The target is a cupin domain-containing protein from Streptomyces.

Target sequence: MTASADGPAARARRAAGPVRKFGRPLAEGVTLNDLVLPRAIGKDMPFTLNTAVVEAGAELPLHSHPQHEIWVVSTGRGVLVRGEETFPIGEGDVVLFESGIEHHLTNTGADELRLVSVYWGDTC

Starting nanobody, numbered sequentially along the chain: QVQLVESGGGLVQAGGSLRLSCAASGYNPDTYTIGWFRQAPGKEREGVAAMLAKGGKTLYADSVKGRFTISRDKGKNTVYLQMDSLKPEDTATYYCAAYHLYIPGDDPIHWGQGTQVTVSS

Computed backbone of the complex, before any changes:
Amino acid sequence: MTASADGPAARARRAAGPVRKFGRPLAEGVTLNDLVLPRAIGKDMPFTLNTAVVEAGAELPLHSHPQHEIWVVSTGRGVLVRGEETFPIGEGDVVLFESGIEHHLTNTGADELRLVSVYWGDTC
Amino acid sequence: QVQLVESGGGLVQAGGSLRLSCAASGYNPDTYTIGWFRQAPGKEREGVAAMLAKGGKTLYADSVKGRFTISRDKGKNTVYLQMDSLKPEDTATYYCAAYHLYIPGDDPIHWGQGTQVTVSS
Repeated sequence: MTASADGPAARARRAAGPVRKFGRPLAEGVTLNDLVLPRAIGKDMPFTLNTAVVEAGAELPLHSHPQHEIWVVSTGRGVLVRGEETFPIGEGDVVLFESGIEHHLTNTGADELRLVSVYWGDTC
Repeated sequence: QVQLVESGGGLVQAGGSLRLSCAASGYNPDTYTIGWFRQAPGKEREGVAAMLAKGGKTLYADSVKGRFTISRDKGKNTVYLQMDSLKPEDTATYYCAAYHLYIPGDDPIHWGQGTQVTVSS
């Protein structure tokens, strides 16, 4: 038996443990971190999971996409434009973007704004 | 289909220069960012330089700022990475990559095959 120290419970923990990140720039002061999901989970996932880091004073420019998206704000605060709405967001807030809705985020805090982003669907 | 072909890698002494080229086809520069990434053995692939979609703003990792320059050939669909004042720490496989401006989902990052850069002391 290979990997007897890696029983089913250990493999399940590694599959569900910290997700490796791959960072890429989206705009000046804005980094998107693609989360590399374990093979046993990620291949069947109907969604994509990212984190975004927005430096103080930076903006995630206005954009839209056919996927639905949820943000969960991990730290920091900012001002969000979603469609025709403008409102503040901060740590702990959850925001939904339905397919095609334009959105734009400005980090109005003194520190990094961090969020988790979940995308799904392909309706447009 | 997006296709990316890197060239220009090689062996160079510390302090030297190399110019990498990425011949890119099948993409729209208004919606795709083109960038250079590198990966040393045993390390994660990291971003080096990017030319953002729409307007072509350039961004650099702090570790290469002032030494590396990303540019594009106006008459050809080629993106360059000029690497000056090379250090042994710059030794890595360098990849050209193209990815959508803010579009998440199933469209993967398009990678070239990579070109090796080795900087000897």

All structures and outcomes here are computed predictions, not measurements.

The first design combines K57I in CDR2 with Y99V in CDR3. The short version: likely worse binding than the start, which we keep. The binder's Tyr99 rests against target Arg24 and hydrogen-bonds to the backbone of target Pro25, while Lys57 only grazes target Glu28. Valine cannot supply that hydrogen bond, and the variant has no reliable modelled pose, though either substitution could be responsible.

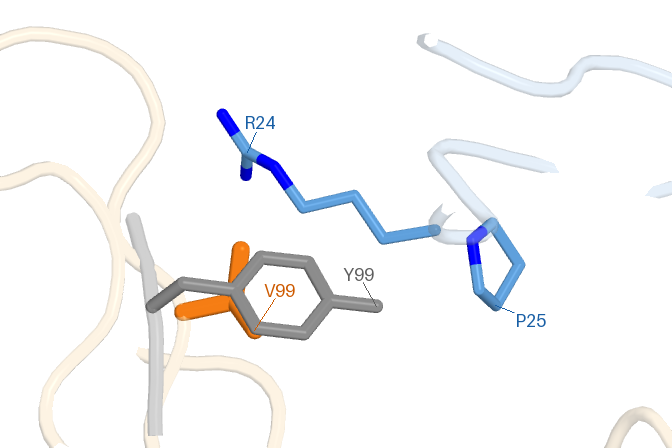
Y99V laid onto the earlier pose, with the old side chain gray, the new one orange, and target Arg24 and Pro25 blue. Only one of the repeated predictions is pictured each time, with dashes for its possible hydrogen bonds; the text goes by what most predictions agree on, which may be fewer bonds.

In the CDR2 mutant carrying L52M and K57H, predicted binding is diminished, so the start remains the best design so far. Leu52 originally lies against target Ala27. A longer, more flexible methionine may suit that spot less well, but the variant cannot be placed with confidence and the two effects cannot be separated.

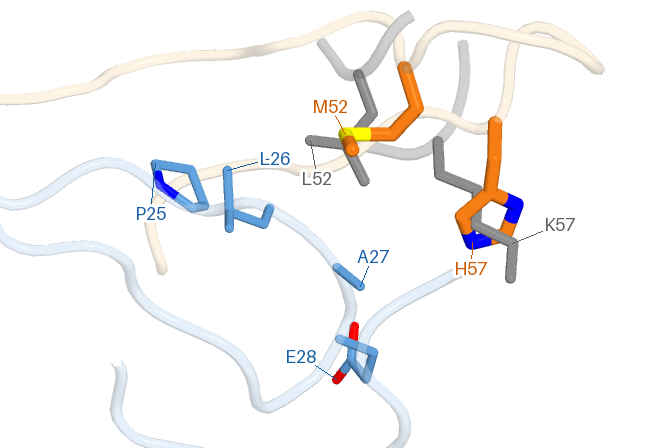
L52M and K57H with target Pro25, Leu26, Ala27 and Glu28.

The sequence containing D106I, in CDR3, is predicted to bind far more tightly and becomes the best design so far. Asp106 has no stable partner, whereas Ile106 packs against target Phe22 and Asp34. Plausibly, a hydrophobic side chain suits the aromatic ring and avoids bringing two negative charges together. The pose also shifts: binder Glu44 gains a salt bridge to target Arg20, and Tyr99 loses its hold on target Arg24 and Pro25.

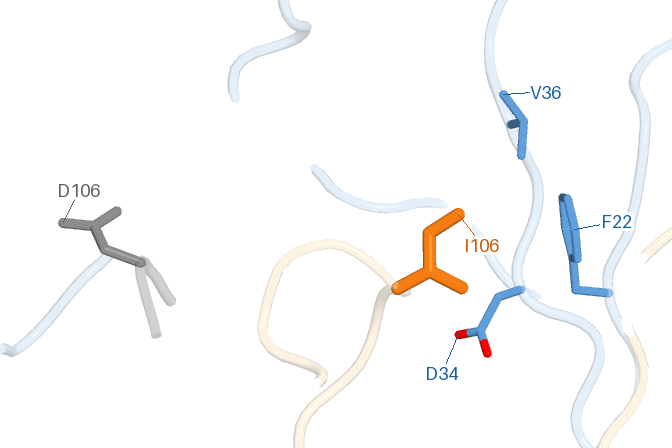
D106I with target Phe22, Asp34 and Val36, the old binder laid onto the new pose.

Following T58P in CDR2 and I109F in CDR3, predicted affinity decreases sharply relative to the best design so far, and the pair is dropped. Ile109 has no lasting contact in the shifted pose, while Phe109 reaches target Phe22 and Arg24, so the contacts do not explain the loss. Position 58 engages the target in neither design, but proline there may distort the binder's backbone.

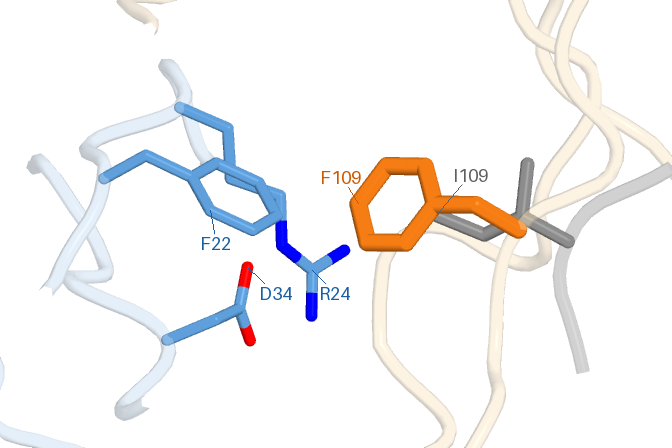
I109F with target Phe22, Arg24 and Asp34.

With Y102T and P104V, both in CDR3, modelled binding comes out much weaker, and neither is kept. Tyr102 spans target Leu26 and His63, but the shorter threonine reaches only His63. Pro104 sits against target Thr48 and Tyr119; in a different pose, valine meets target His65, Gln67, Glu69 and Tyr119. Losing both an aromatic ring and proline's rigidity may unseat the loop.

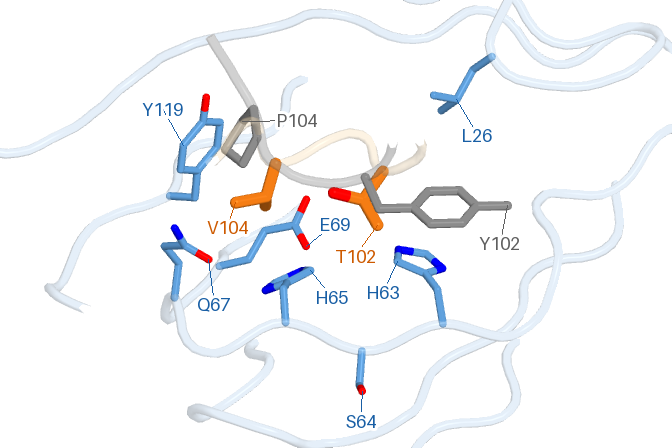
Y102T and P104V with target residues including Leu26, His63, Gln67 and Tyr119.

The short version for L52V in CDR2 with P108N in CDR3: likely better binding. Both are carried forward. Neither position touches the target consistently, before or after, so the effect is probably indirect, perhaps through loop shape. The backbone of binder Tyr102 gains a hydrogen bond to target Tyr119, and Pro104 meets target Asn50. Target Arg24 regains contact with Tyr99 but loses a hydrogen bond to the binder's Ile103 backbone.

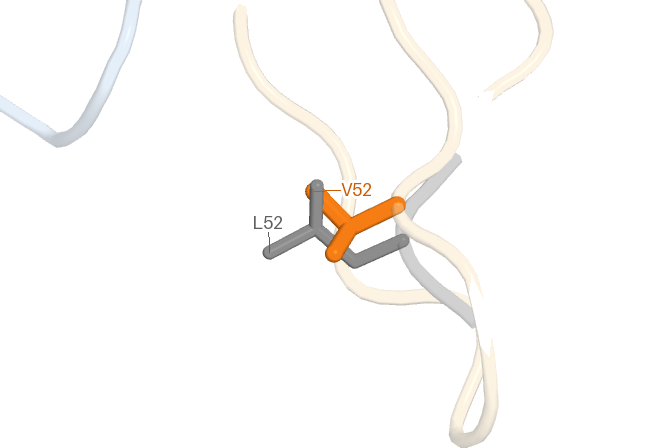
L52V, with no target residue near enough to draw.

In the CDR3 mutant carrying G105N and I109F, predicted binding is enhanced, making this the best design so far. Asn105 preserves glycine's backbone hydrogen bond to target Asp34 and adds packing against target Thr48. Ile109 only brushes Asp34, whereas Phe109 lies against target Arg24, a favorable kind of neighbor for an aromatic ring. Since I109F also appeared alongside T58P, suspicion for that earlier loss falls on the proline, although the backgrounds differ.

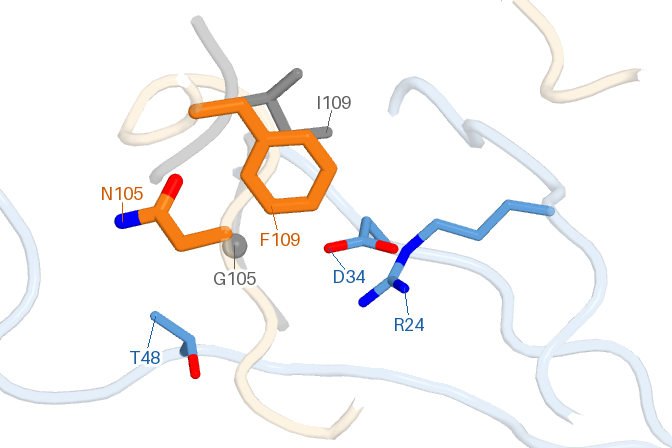
G105N and I109F with target Arg24, Asp34 and Thr48.

The sequence containing L101W and Y102S is predicted to bind far more loosely and is set aside. In CDR3, Leu101 touches target Leu26 and makes a backbone hydrogen bond to target Arg24, while Tyr102 nestles among target Leu26, Leu60 and His63. Tryptophan may crowd this patch and serine may leave it unfilled, but no dependable pose emerges to show either.

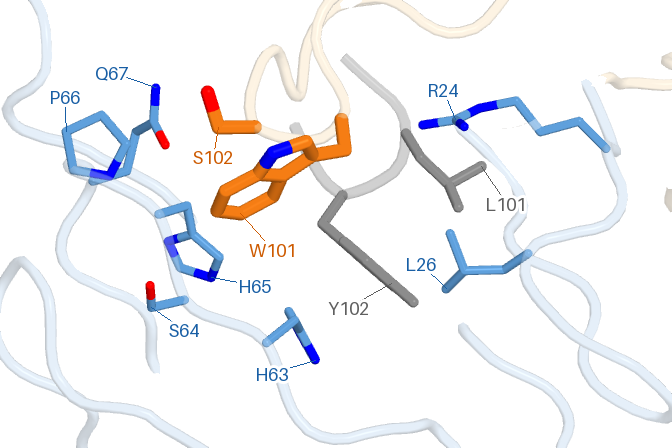
L101W and Y102S laid onto the earlier pose, with target residues including Arg24, Leu26 and His63.

Computed affinity decreases following P104M and F109W in CDR3, so the best design so far stands. Methionine keeps proline's contact with target Tyr119 and trades target Asn50 for Leu32 and Thr48. Tryptophan covers target Phe22 as well as Arg24. However, binder Tyr102 loses target Leu60, and Asn105 loses its hydrogen bond to target Asp34, suggesting that the larger side chains disturb the loop's fit.

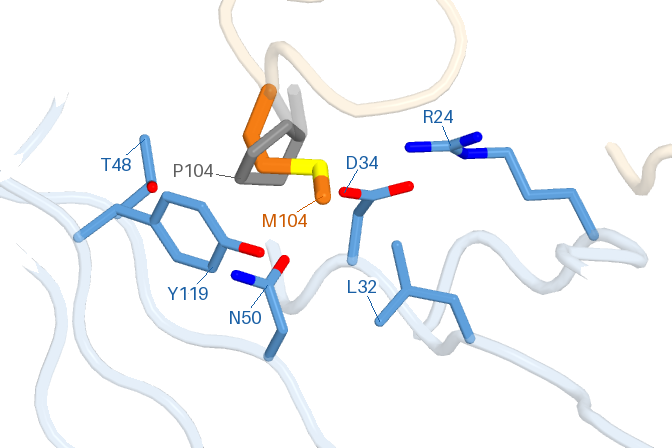
P104M with target residues including Leu32, Thr48, Asn50 and Tyr119.

With Y102G and I103P in CDR3, predicted binding comes out far weaker than for the best design so far, and both are discarded. Glycine removes the ring that lies against target Leu26, Leu60 and His63. Ile103 only skims the target, but proline would constrain its backbone. Either could matter, and the variant's placement is uncertain.

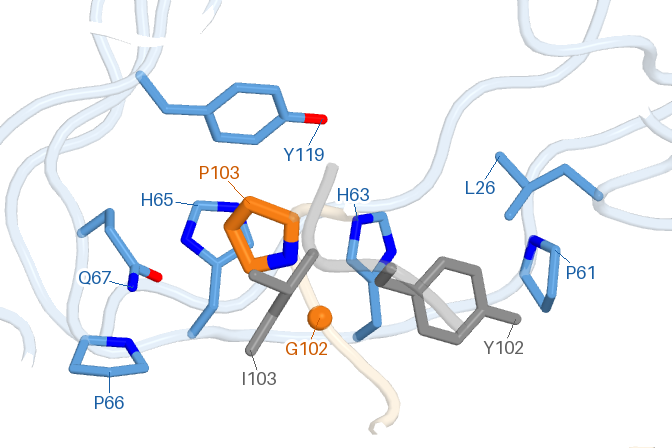
Y102G and I103P with target residues including Leu26, His63, Pro66 and Tyr119.

The short version for F109L: likely worse binding, so phenylalanine stays. Leucine fails to maintain this CDR3 position's contact with target Arg24, and binder Glu44 loses touch with target Phe22. This single substitution isolates position 109 and suggests that a flat ring suits the arginine better than a branched aliphatic group does.

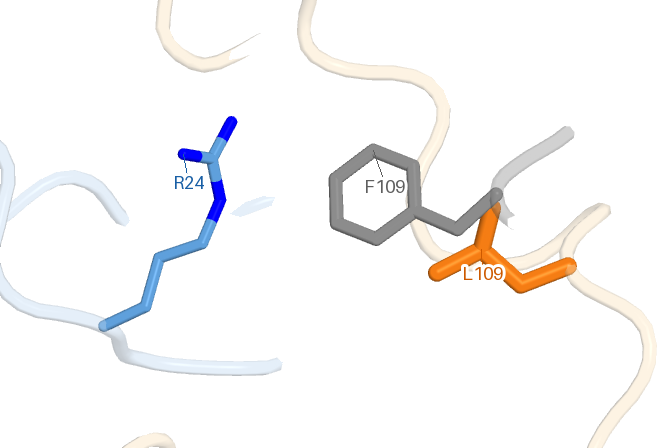
F109L with target Arg24.

In mutant I103Q, predicted binding is roughly preserved, and the best design so far is unchanged. Isoleucine at this CDR3 position makes only glancing contacts. Glutamine packs against target Pro66 and Gln67, hydrogen-bonds to the latter, and bonds through its backbone to target Arg24. The cost of taking polar groups out of water may cancel these gains, as may the lost contact between binder Pro104 and target Asn50.

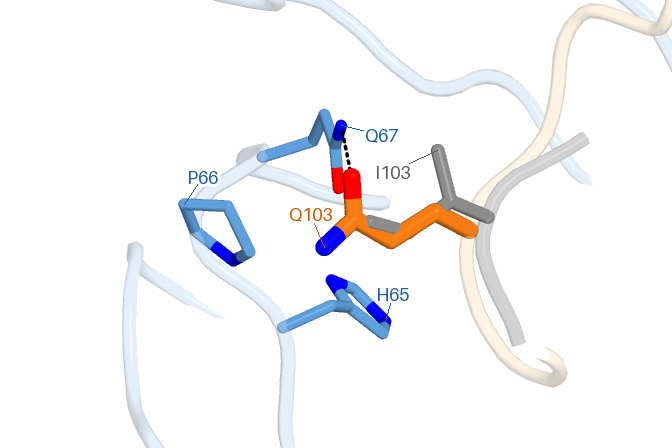
I103Q with target His65, Pro66 and Gln67.

The sequence containing L101F and Y102N is expected to bind much more loosely and is not kept. Both original CDR3 residues press against target Leu26, and the variant yields no trustworthy pose. An aromatic ring at 101 apparently cannot stand in for the one removed at 102, or is itself too bulky.

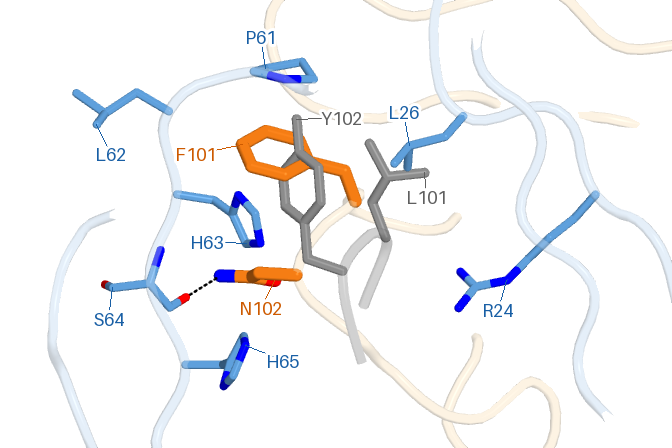
L101F and Y102N with target residues including Arg24, Leu26 and His63.

Following Y102D and I103S in CDR3, predicted affinity decreases against the best design so far, which is retained. Asp102 makes only faint contact with target Leu26, His63, Ser64 and Tyr119, as might be expected of a short, charged group replacing a well-packed ring. Unlike the loosely engaged isoleucine, Ser103 makes a backbone hydrogen bond to target Arg24, but binder Asn105 loses its bond to target Asp34.

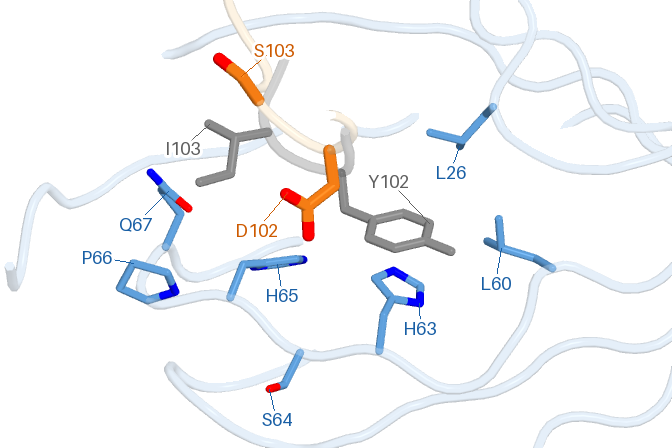
Y102D and I103S with target residues including Leu26, Leu60, His63 and Ser64.

With Y99E in CDR3, modelled binding comes out far weaker, so tyrosine stays. By now Tyr99 only brushes target Arg24, and the variant cannot be placed reliably, so contacts do not account for so large a loss. The ring may support the shape of CDR3 in a way that glutamate cannot.

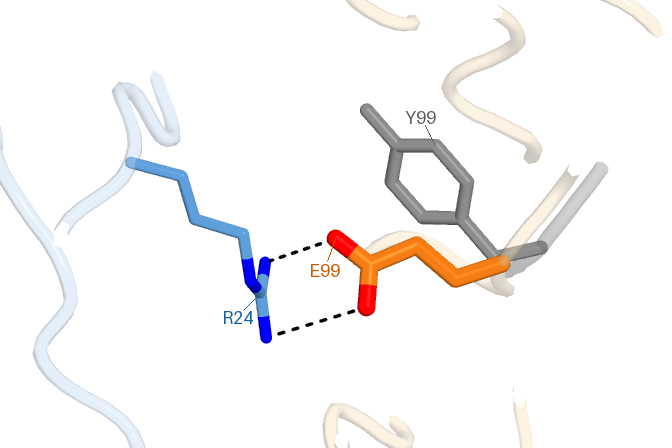
Y99E with target Arg24.

The best design overall carries L52V, G105N, D106I, P108N and I109F. It is predicted to bind far better than the start, with a confidently modelled interface.

Final sequence: QVQLVESGGGLVQAGGSLRLSCAASGYNPDTYTIGWFRQAPGKEREGVAAMVAKGGKTLYADSVKGRFTISRDKGKNTVYLQMDSLKPEDTATYYCAAYHLYIPNIDNFHWGQGTQVTVSS

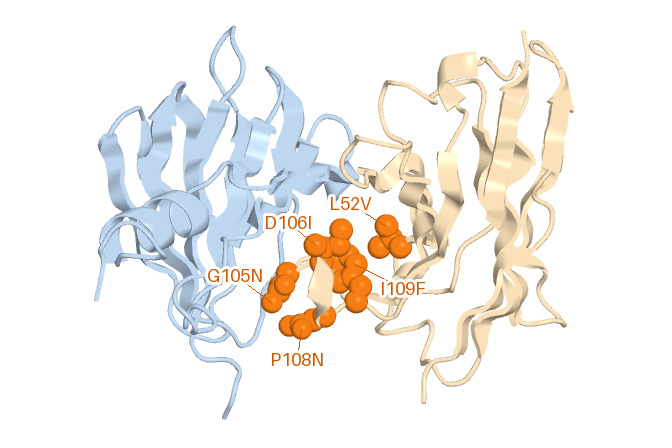
The whole final complex, with the target pale blue, the binder pale orange, and side chains that differ from the start as orange spheres.

For this target, the predictions favor a CDR3 that lays hydrophobic and aromatic side chains across the target's strands. Single substitutions give the clearest evidence: isoleucine over aspartate at 106, beside target Phe22 and Asp34; phenylalanine over leucine at 109, against target Arg24; and tyrosine over glutamate at 99. Paired substitutions suggest keeping Leu101 and Tyr102 on target Leu26, a compact Pro104 at target Tyr119, and Asn105 at target Asp34 and Thr48. Position 103 accepts either isoleucine or glutamine. Salt bridges from binder Glu44, Lys65 and Asp107 to target Arg20, Glu28 and Arg39, respectively, also appear in the modelled interface, though none was tested by substitution.

The predictions disfavor every design that replaces Tyr102, as well as those with larger residues at 101 or 104 or a new proline at 58 or 103, although each of these changes came with a second substitution. They favor preserving the fit of CDR3 and its backbone hydrogen bonds over simply adding contacts.